Interviewer: The target is a helical hairpin domain-containing protein from Streptococcus: MEERFNDKIESTHQELQRLDERLAYYHKIEGALLAIERMPENRLPATQLLDDLELPKDVMLADITQAIERFELERDALQEFFEDTLKTYTTYQEMKDHLKSREASTHKQETEEKSL

The starting antibody Fv, numbered sequentially along each chain, is: VH: EVQLVESGGGLVQPGGSLRLSCAASGFKFSKFLMNWVRQAPGKGLEWVGEINVKKYKYTTHYAESVKGRFTISRDDSKNSLYLQMNSLKTEDTAVYYCARIVVRSASSLLDNNHNVPWGQGTTVTVSS VL: DIVMTQTPLSLSVTPGQPASISCKSSQSLFLFPGNNTLNWVLQKPGQSPQRLIYEGKNLDSGVPDRFSGSGSGTDFTLKISRVEAEDVGVYYCMQSKKRVTFGQGTKLEIK

Structure prediction before any mutation:
Amino acid sequence: MEERFNDKIESTHQELQRLDERLAYYHKIEGALLAIERMPENRLPATQLLDDLELPKDVMLADITQAIERFELERDALQEFFEDTLKTYTTYQEMKDHLKSREASTHKQETEEKSL
Amino acid sequence: EVQLVESGGGLVQPGGSLRLSCAASGFKFSKFLMNWVRQAPGKGLEWVGEINVKKYKYTTHYAESVKGRFTISRDDSKNSLYLQMNSLKTEDTAVYYCARIVVRSASSLLDNNHNVPWGQGTTVTVSS
Amino acid sequence: DIVMTQTPLSLSVTPGQPASISCKSSQSLFLFPGNNTLNWVLQKPGQSPQRLIYEGKNLDSGVPDRFSGSGSGTDFTLKISRVEAEDVGVYYCMQSKKRVTFGQGTKLEIK
């Protein structure tokens, strides 16, 4: 039980980091495409960034905006799942500790009754 | 357990209207973009449309074959997805599925067990 | 819209033999370097569709490793190294880069 929660927490955290990486990548592309659109006469720095990122020639700003939107949806859902998983794990640990405490008290009471 | 259950299908005449429902359970419905997909008898899968979440103002998109006739809506408080179908045509005859179609695998972690299955579908027959 | 074209549309395979299905898109399905917005979906007889592969090559949980996906850009392949009786059904490629679209489907049958 505890090992399953720890594996889930770690894998979810790693996935959140992966999603953040992909969002950062898309935000760089979005910024470059917006700069080209707004100042086409001053486009060289932005086009160099896009070349460094090795984008396909047919990538459009709308495609990137939609990708950001969909990845943000997944990130938000995964963040909530991560927080719920942490809460469940904390509750499980508290319950486990409570049951151990009750077992110790019961065993002590039974031993004392037998001594008397 | 993750479930999607469609309902509201039936027999309707051309030009008629029908409203489909999809009840979602076992996942945080309000956090997911949702889709309608249909399959005509003996044919392949055809995307009908999508509806985004509250953060993105429930924006909808539709296949050209249904645009202007179909309306997708959702009620996050009831974990429910809807498809209002107006001005129905015989070519709209199909099994209609609701589906959670995502860009990434991150959604598989949200179920604890497996990917969200598609529902069983609900049958719409448009015939005179 | 992105048009998805599958070949073949029907495939009859002796059990234990390999199978290969091709999917071509009218536009690049690029999402991230090395990943694509292509999915493979199986509809078994009398059942609802289920996803097998996401992002071009990643197996969903519970999918046997005899399935593999490959390709990038506009050209993608689903392979089954050794077909089993349980693999019967219609296979669809599906893109989720933009408005979702499906290939025509490939019906896999056992000889």

Designer: Every structure and binding outcome here is a computed estimate, not a measurement.

Interviewer: The first mutant changes heavy-chain serine 107 to threonine and light-chain asparagine 35 to arginine. The serine has no lasting target contact, and the asparagine grazes target Arg22. What is the expected outcome?

Designer: Probably diminished binding. The complex cannot be modelled reliably, so there are no contacts to explain why.

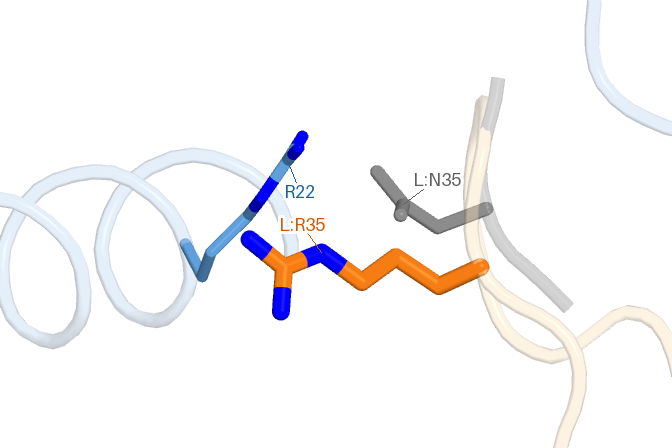
Light-chain asparagine 35 to arginine near target Arg22, with the old side chain gray, the new one orange and the target's residues blue. Here and below, any dashes link polar atoms that lie close in one sampled model; the text counts only contacts that most of the models share.

Interviewer: Take heavy-chain arginine 104 to tryptophan and light-chain glutamate 55 to tyrosine. The arginine pairs with target Glu15, touches Leu19 and Phe71, and bonds to Glu74 through backbone, but lies near the like-charged Arg22, the light-chain glutamate's salt-bridge partner. Would this mutant beat the start?

Designer: Probably not; they'd be about even. The tryptophan rests against target Glu74 and Ala77, while the tyrosine finds no stable partner. Heavy-chain Ser105 gains hydrogen bonds to target Arg22 and Glu74, but heavy-chain Glu50 and Val103 lose contacts. Gains and losses may cancel.

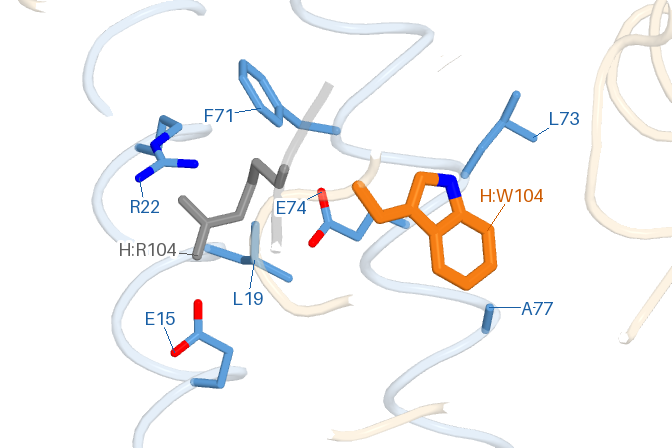
Heavy-chain arginine 104 to tryptophan, with target Glu15, Arg22, Glu74 and Ala77.

Interviewer: Now heavy-chain arginine 104 to serine comes with heavy-chain valine 102 to threonine, where the valine just brushes target Glu74. Would that be a step backward?

Designer: No, a predicted step forward, and it becomes the current lead. The threonine settles against target Glu74, and the serine adds a hydrogen bond to it while keeping the backbone bond. Heavy-chain Ser105 now bonds to target Glu15, and light-chain Asn35 meets target Arg22. A small hydroxyl group plausibly suits this acidic spot without repelling Arg22, though neither mutation can take sole credit.

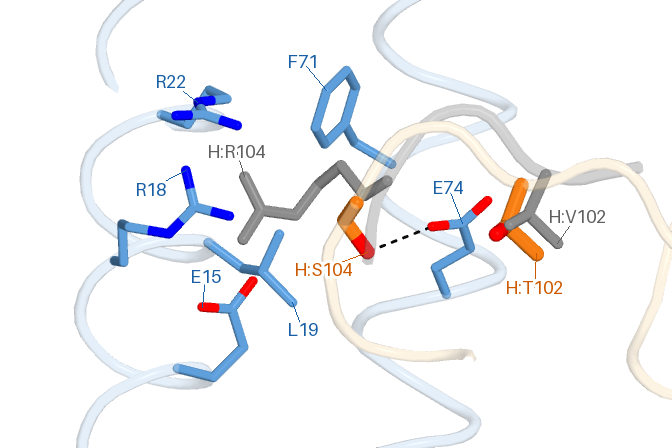
Heavy-chain arginine 104 to serine and valine 102 to threonine, with target Glu15, Arg22 and Glu74.

Interviewer: Consider heavy-chain isoleucine 101 to arginine and light-chain asparagine 35 to tryptophan. The isoleucine skims target Glu74, and the asparagine lies against Arg22. Is this expected to strengthen binding?

Designer: No, it probably weakens it. The tryptophan reaches target Ala67 and Phe71, but the arginine sits near target Arg70, and heavy-chain Thr102 loses target Glu74. Repulsion between the arginines may contribute.

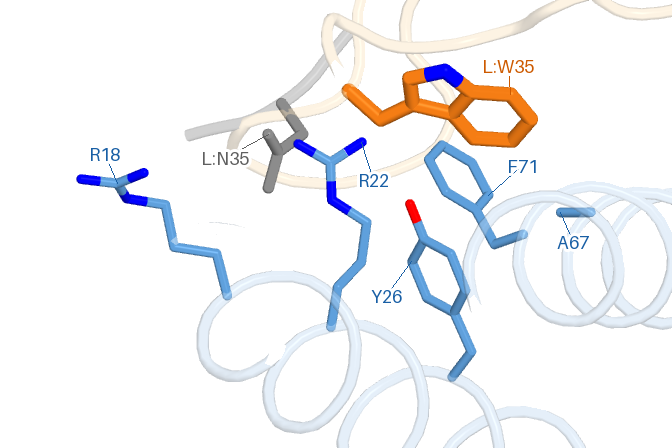
Light-chain asparagine 35 to tryptophan, with target Arg22, Ala67 and Phe71.

Interviewer: Next are heavy-chain alanine 106 to serine and light-chain serine 28 to valine. The alanine lightly touches target Glu15, Glu74 and Leu78; the light-chain serine has no regular partner. What should we expect?

Designer: Probably diminished binding. The valine gains target Pro56, but the new serine no longer reaches Leu78, and light-chain Ser96 loses a backbone bond to target Arg70. A polar group may be a poor neighbour for that leucine.

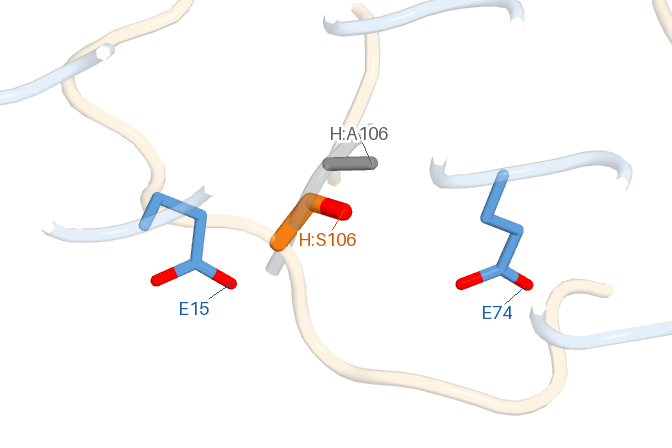
Heavy-chain alanine 106 to serine, with target Glu15 and Glu74.

Interviewer: Suppose heavy-chain alanine 106 to valine accompanies heavy-chain leucine 109 to isoleucine. That leucine contacts target Ser11, Glu15 and Leu78. If built, would this beat the current lead?

Designer: Most likely, yes, and both mutations carry forward. The valine fits against target Glu74 and Leu78, while the isoleucine trades Ser11 for Phe81. These branched side chains may cover the hydrophobic patch better, outweighing contacts lost by heavy-chain Lys55 and Leu110.

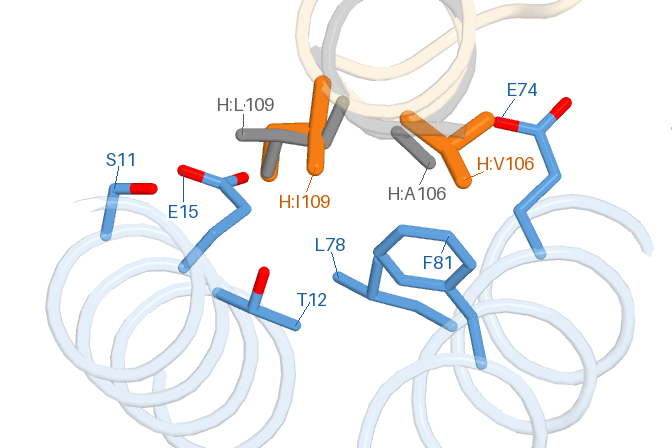
Heavy-chain leucine 109 to isoleucine and alanine 106 to valine, with target Glu15, Glu74, Leu78 and Phe81.

Interviewer: How about heavy-chain serine 107 to isoleucine and light-chain phenylalanine 32 to glycine? The serine still has no partner, and the phenylalanine leans on target Tyr25. Is that a step backward?

Designer: No, it is predicted to be a step forward, and becomes the current lead. The isoleucine makes no lasting contact, and the glycine only grazes target Tyr25 and Leu55. Light-chain Leu31 gains target Val59, while heavy-chain Lys31 and Phe32 lose target Ala77. Glycine might let its loop settle differently, but the contacts don't clearly explain the gain.

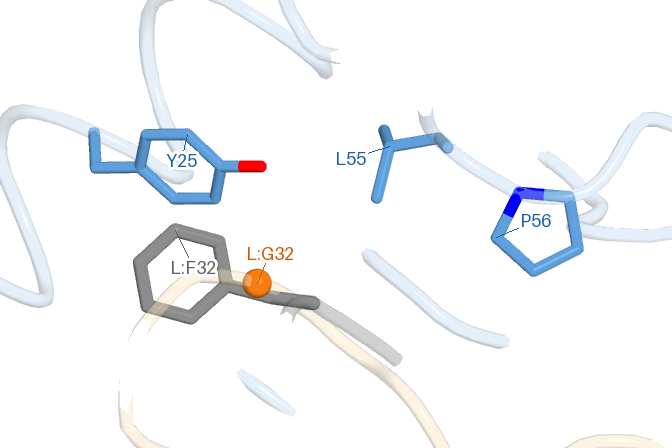
Light-chain phenylalanine 32 to glycine, with target Tyr25, Leu55 and Pro56.

Interviewer: Now come heavy-chain serine 104 to aspartate and light-chain glycine 32 to leucine. The serine hydrogen-bonds to target Glu74, and the glycine has only those glancing contacts. Is this pair predicted to strengthen binding?

Designer: No, it is predicted to weaken it greatly. The aspartate forms salt bridges with target Arg18 and Arg22 but sits near Glu15 and Glu74, where repulsion may dominate. The leucine contacts target Arg22, Tyr25 and Tyr26. Hydrogen bonds vanish between heavy-chain Ser105 and target Glu15, and between light-chain Leu31 and target Tyr26.

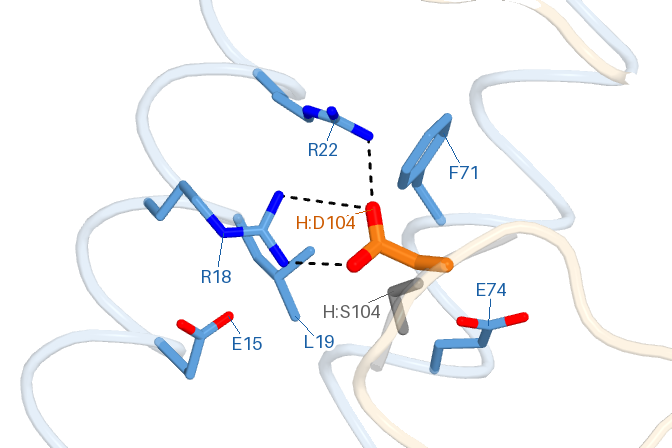
Heavy-chain serine 104 to aspartate, with target Glu15, Arg18, Arg22 and Glu74.

Interviewer: From those same starting contacts, what is expected of heavy-chain serine 104 to aspartate with light-chain glycine 32 to arginine?

Designer: Probably greatly diminished binding, with no dependable structure to inspect. The shared aspartate is a suspect, but both mutants also remove the glycine, so the causes cannot be separated.

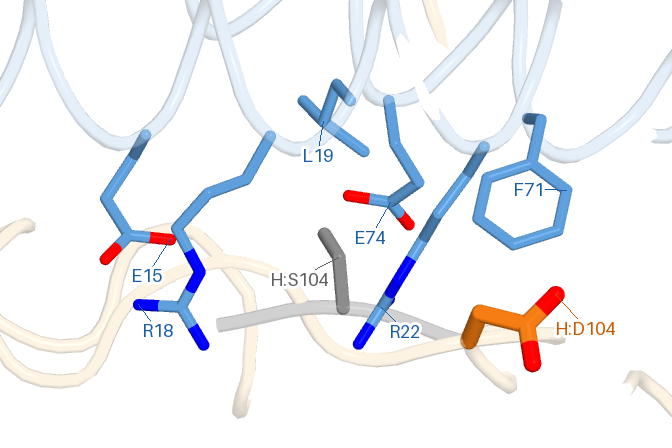
Heavy-chain serine 104 to aspartate, among target Glu15, Leu19, Phe71 and Glu74.

Interviewer: Take light-chain glutamine 27 to asparagine and light-chain lysine 97 to isoleucine. The glutamine has no steady partner; the lysine touches target Asp63 and has a backbone bond to Gln66. Would this outdo the current lead?

Designer: Probably not; it would fall short. The asparagine bonds to target Asp58, and the isoleucine keeps the backbone bond while contacting Ala67 and Phe71. Removing a positive charge beside target Asp63 may cost more than these additions return.

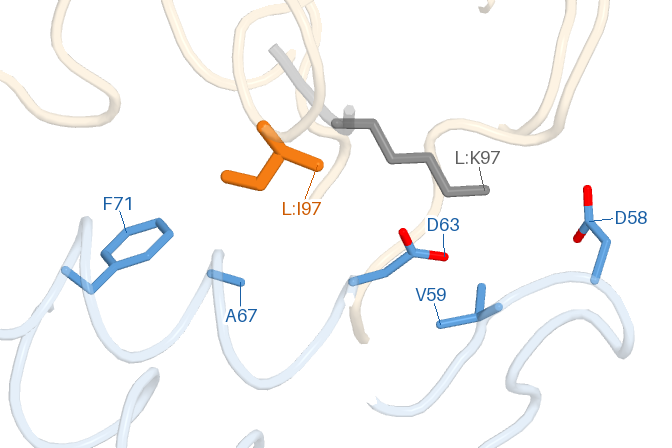
Light-chain lysine 97 to isoleucine, with target Asp63, Ala67 and Phe71.

Interviewer: Consider light-chain asparagine 35 to leucine and light-chain glutamate 55 to aspartate. The asparagine now touches target Arg22 and hydrogen-bonds to Tyr26; the glutamate pairs with target Arg18 and Arg22. Would this set the binder back?

Designer: Yes, predicted binding worsens. The leucine contacts target Arg22, Tyr25 and Tyr26, but its side chain cannot hydrogen-bond, and light-chain Leu31 also loses its bond to Tyr26. The aspartate keeps only target Arg22, presumably because it is shorter. Either mutation could be responsible.

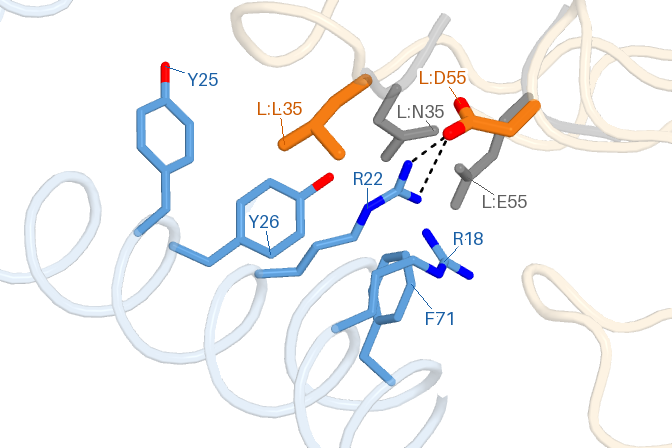
Light-chain asparagine 35 to leucine and glutamate 55 to aspartate, with target Arg18, Arg22 and Tyr26.

Interviewer: What about light-chain asparagine 35 to proline with light-chain proline 33 to glycine? The existing proline rests on target Tyr25. Is this expected to tighten binding?

Designer: No, it probably loosens it. The glycine makes a backbone bond to target Tyr25, and the new proline still touches Arg22. However, light-chain positions 31 and 35 again lose their bonds to target Tyr26, which suggests those matter.

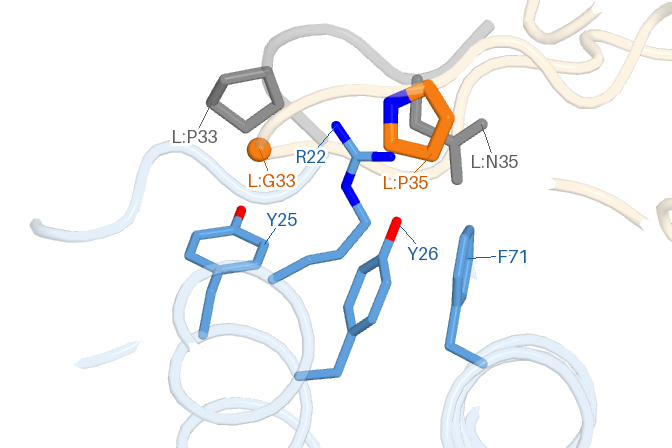
Light-chain asparagine 35 to proline and proline 33 to glycine, with target Arg22, Tyr25 and Tyr26.

Interviewer: Heavy-chain serine 104 to tyrosine and light-chain asparagine 35 to tyrosine replace hydrogen-bond partners of target Glu74 and Tyr26, respectively. What is the expected result?

Designer: Probably diminished binding. Heavy-chain Tyr104 bonds to target Glu15 and contacts Leu19 and Phe71; light-chain Tyr35 contacts target Arg22, Tyr26 and Phe71. Both original side-chain bonds disappear, as does the bridge from light-chain Glu55 to target Arg18. The large rings may disturb the surrounding polar network.

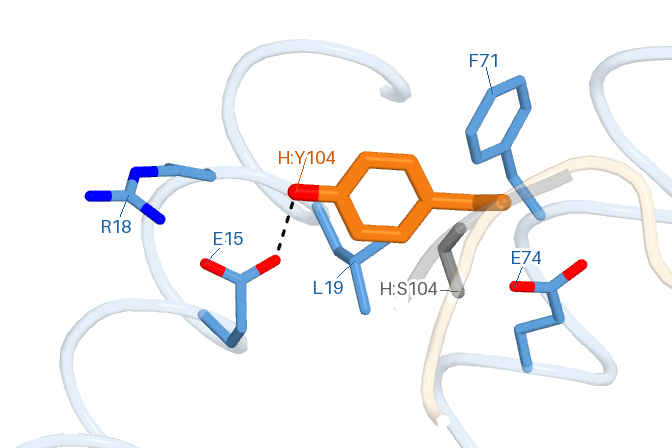
Heavy-chain serine 104 to tyrosine, with target Glu15, Leu19, Phe71 and Glu74.

Interviewer: Suppose light-chain asparagine 35 to tryptophan comes with heavy-chain asparagine 112 to tyrosine. That heavy-chain asparagine hydrogen-bonds to target Lys8. Would the pair beat the current lead?

Designer: Probably not; it would fall far short. The tyrosine has no lasting contact, and the tryptophan lies against target Arg22 and Tyr25. Losing the bonds to both target Lys8 and Tyr26 may explain the large drop.

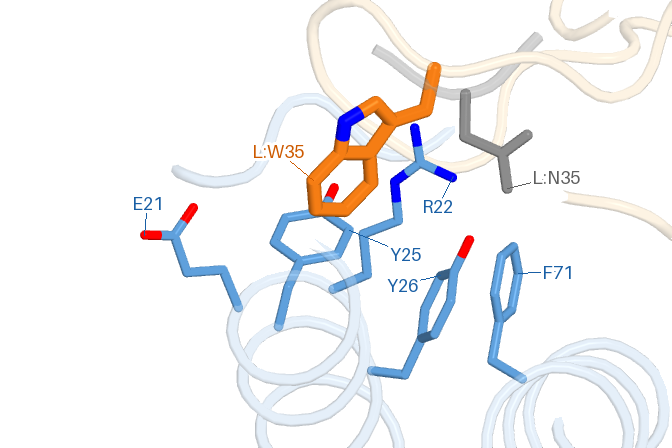
Light-chain asparagine 35 to tryptophan, with target Arg22, Tyr25 and Tyr26.

Interviewer: Heavy-chain valine 53 to serine and light-chain proline 33 to tyrosine replace residues resting on target Leu73 and Tyr25, respectively. Would that be a step backward?

Designer: No, the prediction is more like standing still, so the current lead stays. The serine scarcely reaches target Leu73, while the tyrosine bonds to Glu21 and contacts Arg22 and Tyr25. One may offset the other.

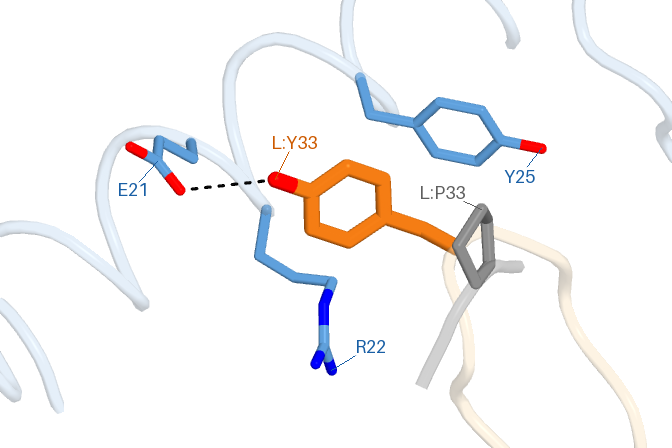
Light-chain proline 33 to tyrosine, with target Glu21, Arg22 and Tyr25.

Interviewer: Take heavy-chain glutamate 50 to lysine and heavy-chain serine 104 to arginine. The glutamate pairs with target Arg70, and the serine bonds to Glu74. Is this predicted to strengthen binding?

Designer: No, it probably weakens it. The lysine merely brushes target Gln66. The arginine regains target Glu15 but again lies near Arg22, and heavy-chain Ser105 and Asn112 lose their hydrogen bonds. Poorer charge matching is a plausible cause.

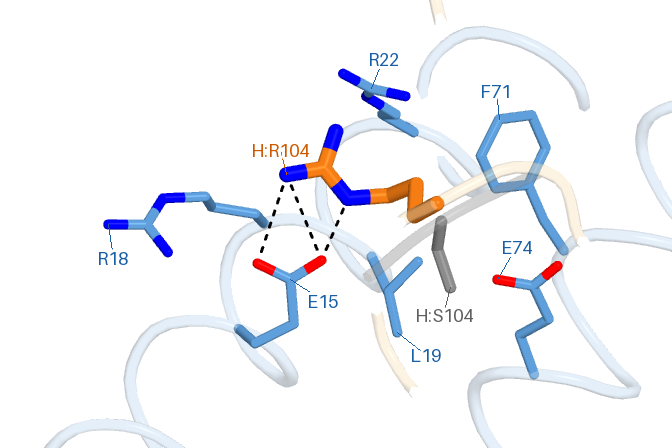
Heavy-chain serine 104 to arginine, with target Glu15, Arg22, Phe71 and Glu74.

Interviewer: Consider heavy-chain valine 103 to tyrosine and light-chain proline 33 to methionine. The valine contacts target Arg70 and Phe71, with a backbone bond to Glu74; the proline touches target Tyr25. What is the expected outcome?

Designer: Probably about unchanged binding, so neither is kept. The tyrosine preserves those contacts and adds a hydrogen bond to target Arg70, while the methionine spans target Glu21, Arg22 and Tyr25. Heavy-chain Leu33 loses target Arg70, but the contacts don't clearly explain why the additions bring no benefit.

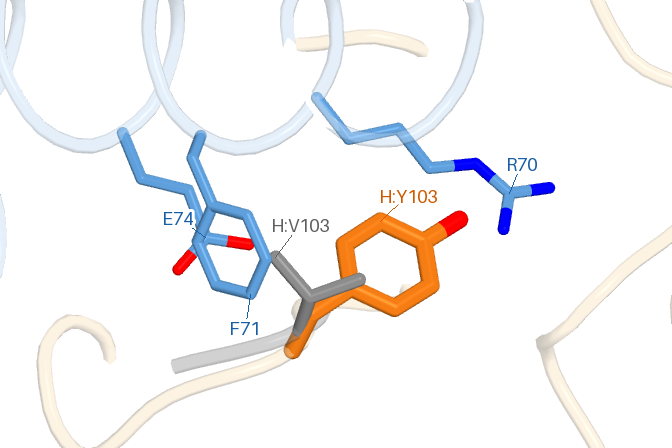
Heavy-chain valine 103 to tyrosine, with target Arg70, Phe71 and Glu74.

Interviewer: Which design comes out best overall?

Designer: The one combining heavy-chain Thr102, Ser104, Val106, Ile107 and Ile109 with light-chain Gly32. It is predicted to bind far better than the start, with moderate confidence in its modelled interface. Its sequence is: VH: EVQLVESGGGLVQPGGSLRLSCAASGFKFSKFLMNWVRQAPGKGLEWVGEINVKKYKYTTHYAESVKGRFTISRDDSKNSLYLQMNSLKTEDTAVYYCARITVSSVISILDNNHNVPWGQGTTVTVSS VL: DIVMTQTPLSLSVTPGQPASISCKSSQSLFLGPGNNTLNWVLQKPGQSPQRLIYEGKNLDSGVPDRFSGSGSGTDFTLKISRVEAEDVGVYYCMQSKKRVTFGQGTKLEIK

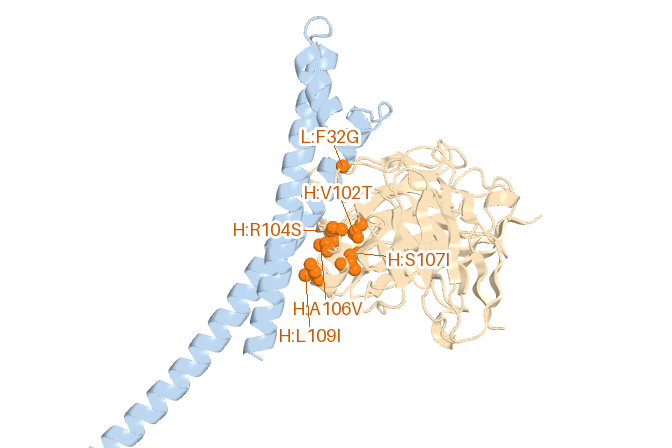
The whole final complex, with the target pale blue, the binder pale orange and side chains that differ from the start as orange spheres.

Interviewer: What does this target want from a binder?

Designer: Since the mutations come in pairs, preferences at single positions are inferences. The predictions favor a third heavy-chain binding loop with small polar residues at 102, 104 and 105 facing target Glu74 and Glu15. They favor branched hydrophobic residues at heavy-chain 106, 109 and 110 over target Leu78 and Phe81, while heavy-chain 103 accepts valine or tyrosine against target Arg70 and Phe71.

In the light chain, they favor glycine at 32, with Leu31 and Asn35 hydrogen-bonding to target Tyr26; position 33 seems to tolerate larger residues. They also favor keeping the polar partnerships: light-chain Glu55 with target Arg18 and Arg22, light-chain Lys97 and Lys98 beside target Asp63, heavy-chain Glu50 with target Arg70, and heavy-chain Asn112 with target Lys8.

The predictions argue against charge or bulk at heavy-chain 104, positive charge near target Arg70, and replacing light-chain Asn35. On this surface, extra packing is seldom predicted to repay the loss of a well-placed hydrogen bond.